Scientist: The target is a winged helix DNA-binding domain protein from an unclassified Hydrogenophaga: MSESRPGQSDEASELFLYRLARLQAVAVAPVGRLCHARYGVSRREWRLIVVLARHGPVLSSELADLAQLDRARTSRFVSALVDKKLISREVIPSDRRQARVSLTEAGRTLYGEFLPVVIELNRQLLLVLEPGEIAQLDGLVQRLAERAKANLEALDLPKKATSQKASRR

The starting design is a 73-residue minibinder: SDDELFLRFTLAVFDEVFRRALRGPDGPHGFARFQQDLDDALDAFYPAFADALNNGQDLEDAFQQFRDDYFGQ

This is the structural model for those sequences.
């Protein structure tokens, strides 16, 4: 099953961002497998647990932003984690459209147990690099992140496509 | 080994989502939702793999069934 043959997919598969996405998929696969096997928790549910462990109680809308997930998916993961008793959700009495979410004791225990496993998996991944190479890679990643931010700020993007398009030739 | 199959199947899921992003009605613009589609597929795959392993199923057959169920008609 060689995937190197399609024309346009060959050009897209050469993109730096595609190669990074592929590396990430392979690198995080053990986390996804272990998180499910040990706790019945998905990788994205684990991401929400991490965010809550770091930020404490937050509004549901804030959680979606911090986790870099859309609100519909975040709402489903929050409901799943509440059902698992790993987080709690409290409706705000003065505005019932809002809810505060926080880790339960079970959620904090899961975080404390699994985080060292994730850290060790990350360490094992990096063993193929010399310490100097790791430092260089950190610097390169930081430079790319700064450039990506600058590129985004330079884009002329429409804020919202709510009006009908003007006629075009 | 089971770990080697797990990794190979993870990459097969990645490749299928990528291929569908390229062929979708949005063409190159389909990449805007690629990461979400990949995460959705992997979140479905991990439990399916765990179930197959725990039930002693042939992992190749189980993965083909997952592909048919998730990506098929």
């Amino acid at each position: 099953m060689s995937e190197s043959r399609p024309g346009q997919s060959d050009e897209a598969s050469e993109l730096f961002l595609y190669r990074l996405a592929r590396l990430q998929a392979v690198a995080v696969a053990p986390v996804g497998r272990l998180c499910h096997a040990r706790y019945g928790v998905s990788r994205r549910e684990w991401r929400l647990i991490v965010v809550l462990a770091r930020h404490g109680p937050v509004l549901s809308s804030e959680l979606a932003d911090l986790a870099q997930l859309d609100r519909a998916r975040t709402s489903r993961f929050v409901s799943a984690l509440v059902d698992k008793k790993l987080i709690s959700r409290e409706v705000i009495p003065s505005d019932r459209r809002q809810a505060r979410v926080s880790l339960t004791e079970a959620g904090r225990t899961l975080y404390g147990e699994f985080l060292p496993v994730v850290i060790e998996l990350n360490r094992q991944l990096l063993l193929v690099l010399e310490p100097g190479e790791i430092a260089q890679l950190d610097g390169l990643v930081q430079r790319l992140a700064e450039r990506a931010k600058a590129n985004l700020e330079a884009l002329d993007l429409p804020k919202k496509a709510t009006s009908q398009k003007a006629s075009r030739r | 080994s089971d770990d080697e199959l797990f990794l190979r199947f993870t990459l097969a899921v990645f490749d299928e989502v990528f291929r569908r992003a390229l062929r979708g009605p949005d063409g190159p613009h389909g990449f805007a939702r690629f990461q979400q589609d990949l995460d959705d597929a992997l979140d479905a795959f991990y439990p399916a793999f765990a179930d197959a392993l725990n039930n002693g199923q042939d992992l190749e057959d189980a993965f083909q069934q997952f592909r048919d169920d998730y990506f098929g008609q």

How does it sit?

Colleague: All structures and binding effects here are model predictions, so experiments might show something different. On the binder's first helix, Phe6, Leu11, Phe14 and Phe18 lie along the target between Ala12 and Arg33, and Asp3 pairs with target Arg33. On its second helix, Asp39, Asp40 and Asp43 form salt bridges with a basic target patch of Arg43, Arg44 and Arg73. Binder Tyr46 and Pro47 rest against target Gly32 and His36, respectively.

Scientist: Say we engineer Pro28Leu into the binder. Gain, loss, or no real change in binding?

Colleague: No real change is predicted. Neither residue makes a lasting target contact from this loop. A hydrogen bond appears between binder Asp15 and target Tyr18, but the starting design remains the current lead.

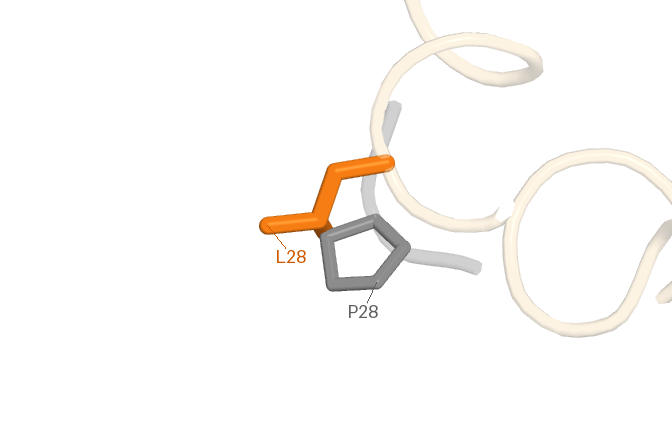
Binder Pro28Leu, old side chain gray and new orange, with no target residue (blue in close-ups) near enough to draw. Only one of the repeated predictions is pictured each time, with dashes for its possible hydrogen bonds; the text counts only contacts that most of the models share.

Scientist: Could Tyr46Gln with Phe49Ile boost affinity?

Colleague: No, the pair is predicted to reduce it. On the second helix, Gln46 still meets target Gly32, while Ile49 loses phenylalanine's faint contact with target Arg33. Losing aromatic bulk may hurt, but either mutation could be responsible.

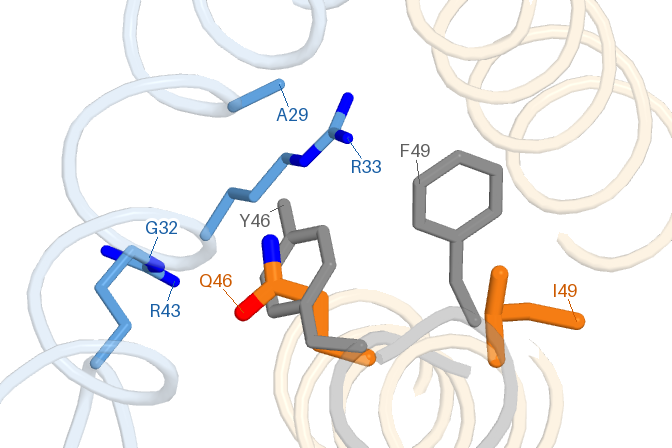
Binder Tyr46Gln and Phe49Ile with target Ala29, Gly32, Arg33 and Arg43.

Scientist: What is the expected effect of Phe31Asn with Asp39His?

Colleague: They are expected to diminish binding. His39 stays against target Arg44 but gives up the salt bridge to target Arg43. Binder position 31 has no stable target contact either way, though its mutation may share the blame.

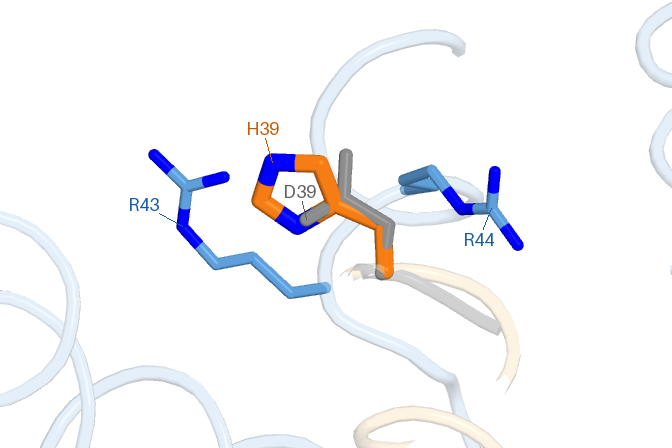
Binder Asp39His with target Arg43 and Arg44.

Scientist: Suppose we introduce Thr10Val. Gain, loss, or little change?

Colleague: A predicted gain. On the first helix, threonine only grazes target Ala25 and Ala29, whereas valine settles against Ala29. Replacing a hydroxyl with a methyl probably suits this nonpolar surface. This candidate becomes the current lead.

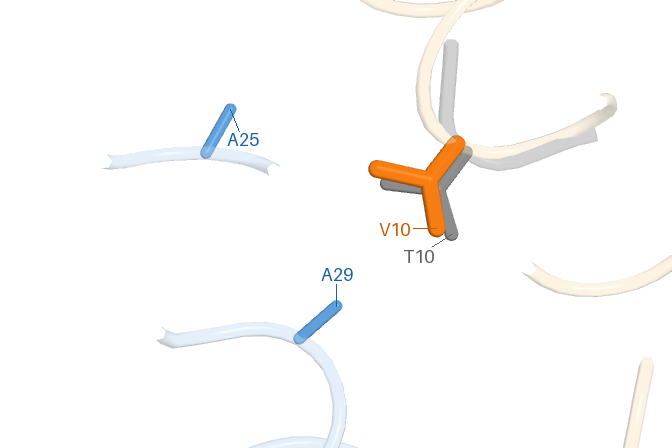
Binder Thr10Val with target Ala25 and Ala29.

Scientist: Could Gln36Phe with Phe49Tyr strengthen binding?

Colleague: No, predicted binding weakens. In the current lead, Gln36 on the second helix hydrogen-bonds to target Asp70 and Arg73. Phenylalanine still leans on Arg73 but cannot make those bonds, a plausible cause of the loss. Either ring at binder position 49 contacts target Arg33.

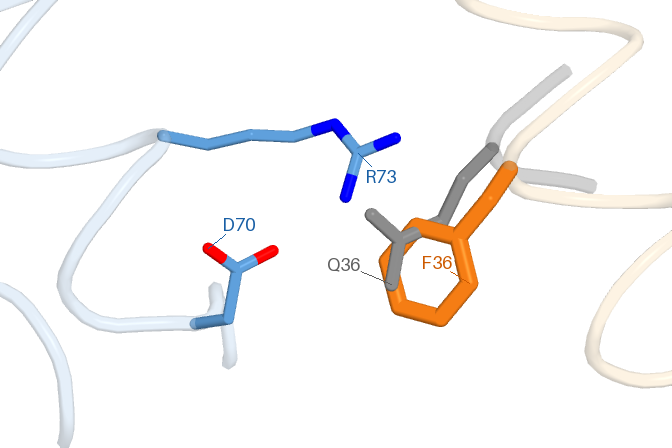
Binder Gln36Phe with target Asp70 and Arg73.

Scientist: What should we expect from Phe34Glu?

Colleague: It is expected to weaken binding. This second-helix phenylalanine just brushes target Ala21, and glutamate finds no lasting partner. So faint a contact explains little; perhaps a charge disturbs nearby hydrophobic packing.

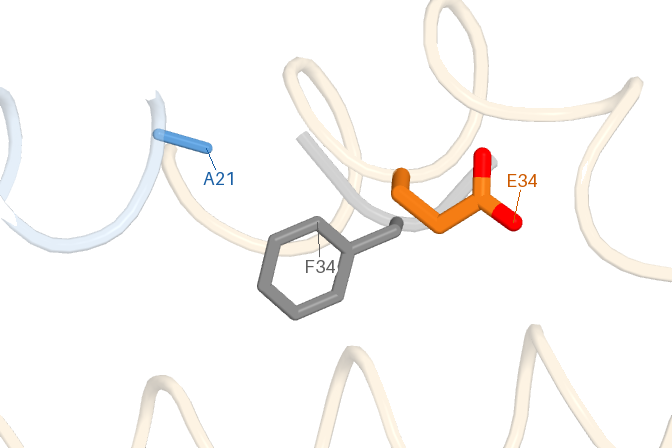
Binder Phe34Glu with target Ala21.

Scientist: Say we combine Val10Asp and Asp39Thr. Gain, loss, or neither?

Colleague: A large predicted loss. The candidate has no reliable placement, so its contacts are unknown. Aspartate would put a charge where valine meets target Ala29, and threonine cannot keep the salt bridge to target Arg43. Their effects cannot be separated.

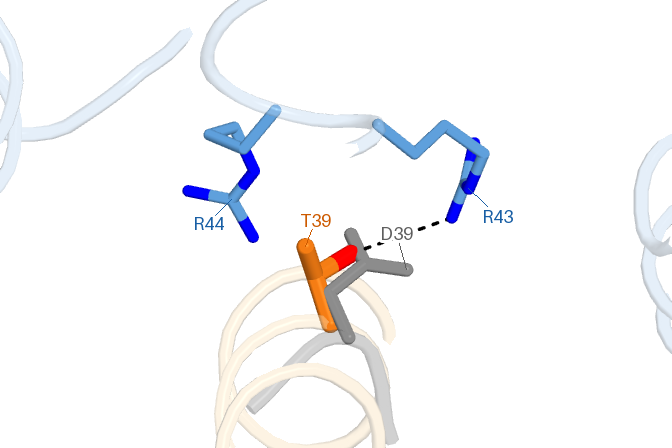
Binder Asp39Thr with target Arg43 and Arg44.

Scientist: Could Leu11Tyr with Phe49Lys improve affinity?

Colleague: No, predicted affinity falls sharply, and how the candidate docks becomes uncertain. Binder Leu11 normally fits against target Arg22 and Val26, and Phe49 against target Arg33. Tyrosine might crowd the first site, while lysine might be repelled at the second.

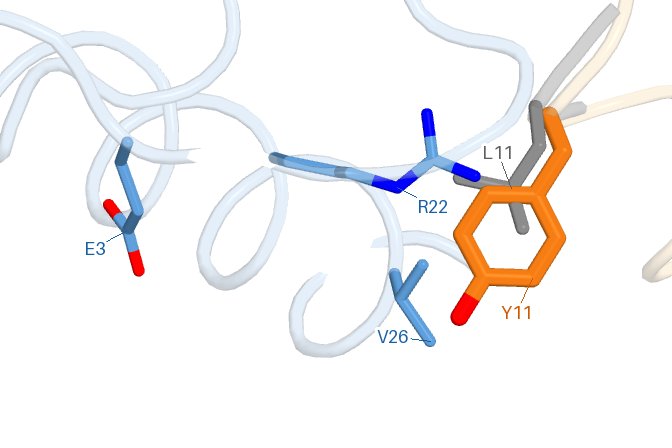
Binder Leu11Tyr with target Glu3, Arg22 and Val26.

Scientist: In short, what should Asp39Asn do?

Colleague: It is expected to have no real effect. A hydrogen bond replaces the salt bridge to target Arg43, and contact with target Arg44 persists. A neutral polar partner apparently suffices here. The current lead keeps its aspartate.

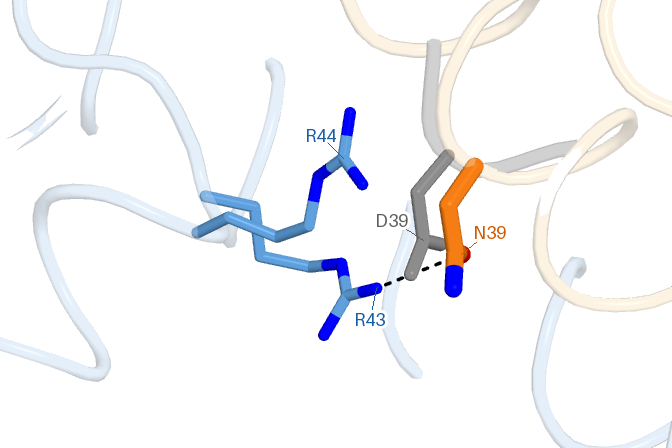
Binder Asp39Asn with target Arg43 and Arg44.

Scientist: Say we put in Leu11Ile and Leu22Asn. Does binding rise, fall, or hold?

Colleague: It is predicted to hold. Ile11 keeps target Val26 but lets go of target Arg22, and Asn22, also on the binder's first helix, loses a glancing contact with target Ala12. Those contacts seem dispensable, but neither mutation is kept.

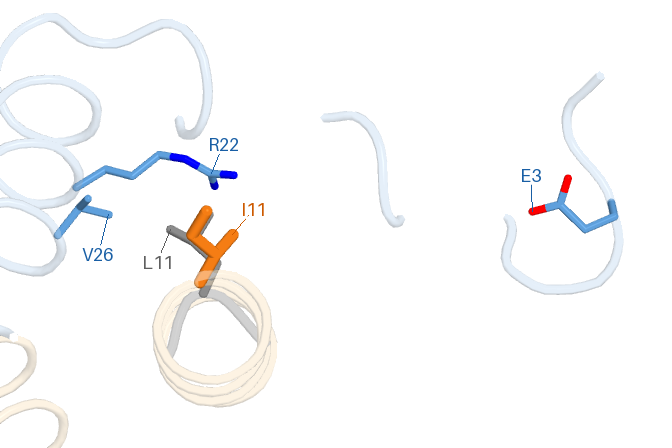
Binder Leu11Ile with target Glu3, Arg22 and Val26.

Scientist: Could Val10Ala with Leu53Phe boost binding?

Colleague: No, computed binding is far weaker, with no dependable docked arrangement. Alanine may be too small to replace valine against target Ala29, and phenylalanine may be too bulky where leucine skims target Arg33 from the second helix.

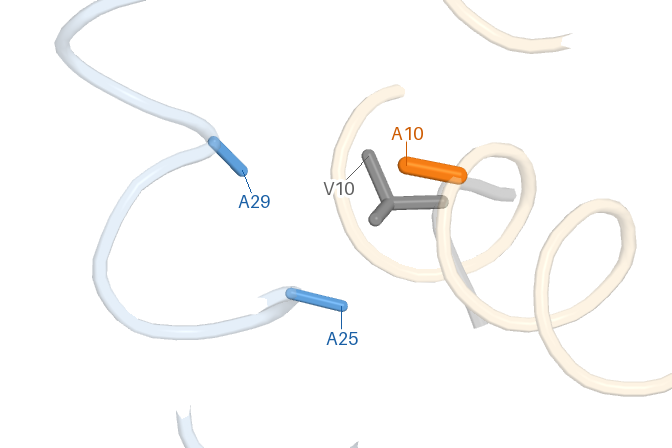
Binder Val10Ala with target Ala25 and Ala29.

Scientist: What is the expected effect of Phe14Tyr with Gly30Asp?

Colleague: They are expected to enhance binding. Phe14 contacts target Tyr18, Ala21, Arg22 and Ala25; tyrosine retains the packing against Ala21 and Arg22 and adds a hydrogen bond to the Tyr18 backbone. In the binder's loop, Asp30 lightly touches target Tyr18 where glycine has no stable contact. Binder Pro28 and Phe34 also engage that tyrosine. The new hydrogen bonding plausibly helps, though neither mutation is isolated. Both enter the current lead.

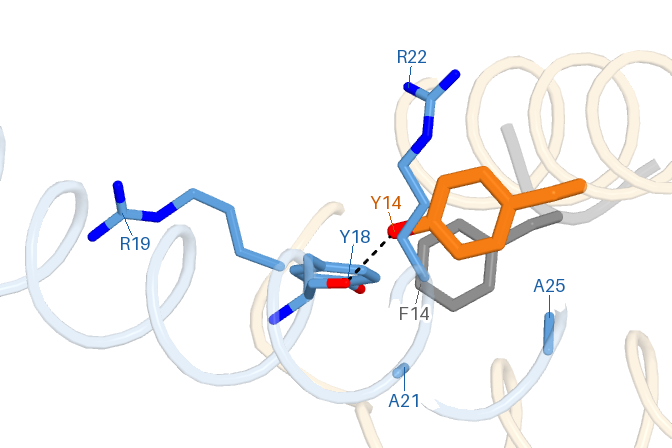
Binder Phe14Tyr with target Tyr18, Ala21, Arg22 and Ala25.

Scientist: Suppose we pair Pro28Leu with Asp39Glu. Gain, loss, or no real change?

Colleague: A predicted gain, and both carry forward. Like proline, Leu28 lies against target Tyr18 and hydrogen-bonds to it through the binder backbone. Glu39 keeps the salt bridge to target Arg43 and the packing against target Arg44, but loses a backbone hydrogen bond to the latter. These contacts do not explain the improvement.

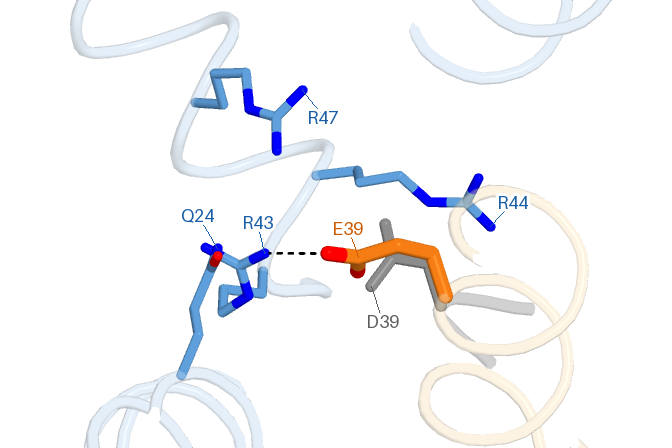
Binder Asp39Glu with target Gln24, Arg43, Arg44 and Arg47.

Scientist: Could Leu7Tyr with Ala50Val raise affinity?

Colleague: Yes, predicted affinity rises. On the first helix, Leu7 hardly reaches target Val26 and Ala29, while tyrosine rests on target Val26 and Pro30. On the second, Val50 turns alanine's marginal touch on target His36 into packing against His36 and Ala37. The larger side chains probably fill spare room, and both join the current lead.

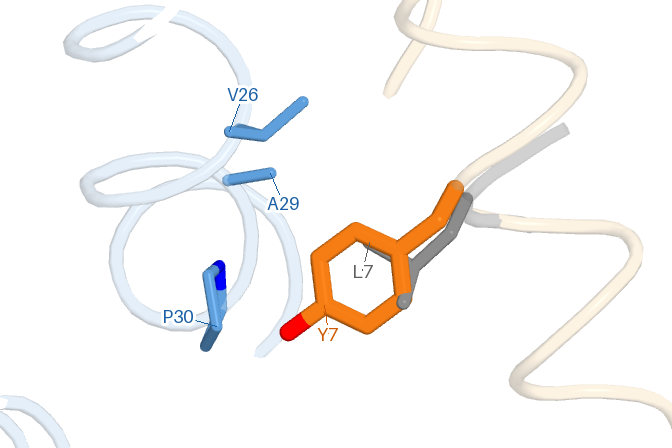
Binder Leu7Tyr with target Val26, Ala29 and Pro30.

Scientist: What should we expect from Tyr14Gly with Asp37Pro?

Colleague: They are expected to diminish binding greatly. Glycine loses tyrosine's hold on target Tyr18, Ala21 and Arg22, and binder Leu28 also leaves target Tyr18. Binder position 37 has no lasting target contact either way, but proline may distort the second helix. New salt bridges elsewhere do not compensate.

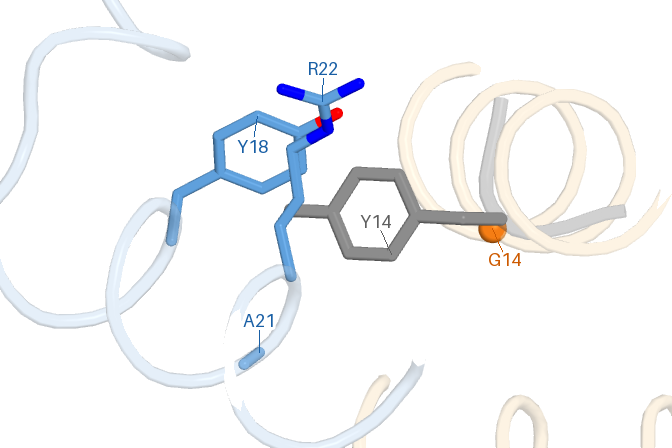
Binder Tyr14Gly with target Tyr18, Ala21 and Arg22.

Scientist: Say we engineer in Phe6Met and Glu39Arg. Gain, loss, or neither?

Colleague: A large predicted loss, leaving the binder's position unresolved. Methionine removes the ring lying on target Ala29 and Arg33, while arginine would bring positive charge toward target Arg43 and Arg44. Poorer packing and repulsion could both contribute.

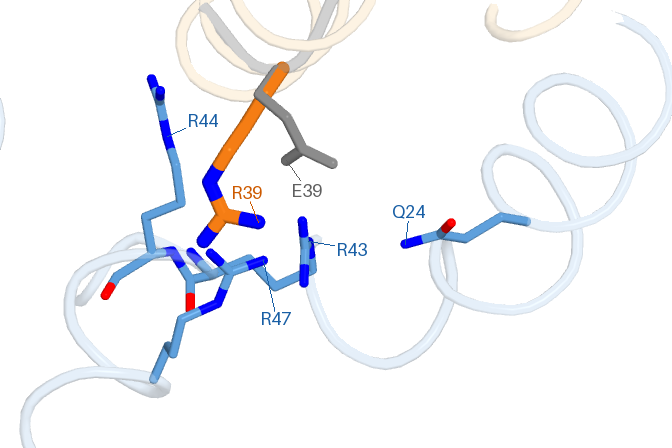
Binder Glu39Arg, laid onto the current lead's pose, with target Gln24, Arg43, Arg44 and Arg47.

Scientist: Could Tyr70His boost binding?

Colleague: No, predicted binding stays level. Neither side chain on the binder's third helix engages the target consistently, which probably explains why. The current lead is unchanged.

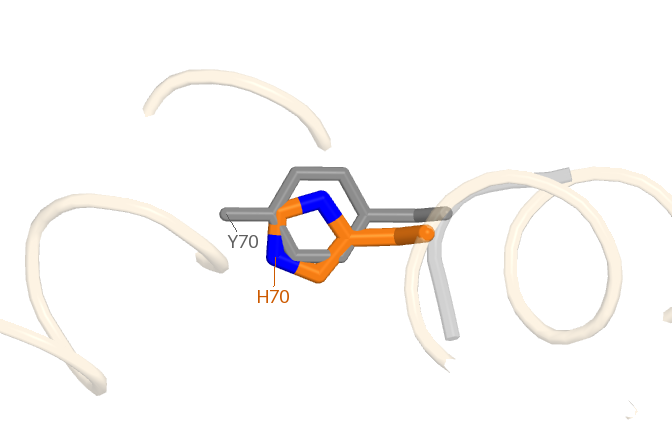
Binder Tyr70His, with no target residue near enough to draw.

Scientist: What is the expected effect of Pro47Ala?

Colleague: Essentially none is expected. Alanine only grazes target His36, where proline sits snugly. Some packing elsewhere is lost, while binder Asp43 gains contact with target Ser42. The ring appears nonessential, but the current lead retains it.

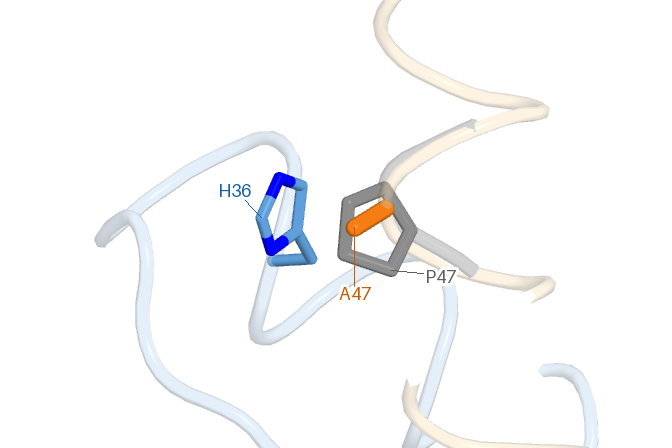
Binder Pro47Ala with target His36.

Scientist: Which design comes out best overall?

Colleague: The one carrying Leu7Tyr, Thr10Val, Phe14Tyr, Pro28Leu, Gly30Asp, Asp39Glu and Ala50Val. It is predicted to bind far better than the start, with a confidently modelled interface.

Its sequence is: SDDELFYRFVLAVYDEVFRRALRGPDGLHDFARFQQDLEDALDAFYPAFVDALNNGQDLEDAFQQFRDDYFGQ

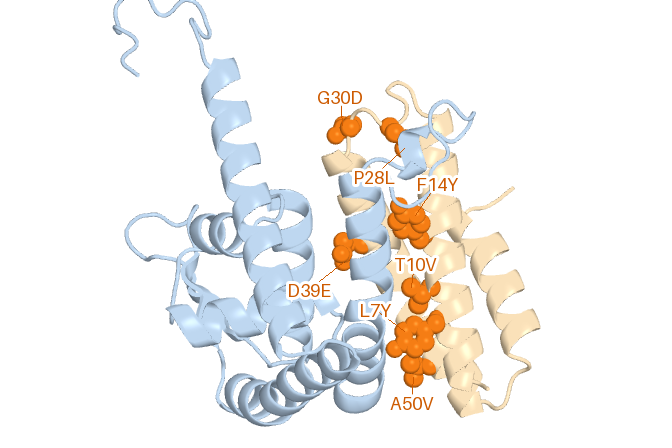
The final complex, target pale blue and binder pale orange, with side chains that differ from the start as orange spheres.

Scientist: So what does this target want from a binder?

Colleague: The predictions favor a hydrophobic first-helix face of Phe6, Tyr7, Val10, Leu11, Tyr14 and Phe18. Valine against target Ala29 is the only improvement isolated on its own. Around target Tyr18, they favor hydrogen bonds from binder Tyr14 and the Leu28 backbone, with packing from binder Phe31 and Phe34. Binder Tyr46, Phe49 and Val50 supply aromatic and nonpolar cover between target Ala29 and Ala37.

The target's arginines call for acidic or polar partners: binder Asp3 for Arg33, and binder Gln36, Glu39, Asp40 and Asp43 for the basic patch, with asparagine tolerated at position 39.

The predictions disfavor glutamate at binder position 34. Less certainly, since the evidence comes from paired mutations, they argue against charging or shrinking position 10, stripping rings from positions 6, 14, 46 or 49, removing the hydrogen bonds at position 36, and pointing positive side chains at the target's arginines.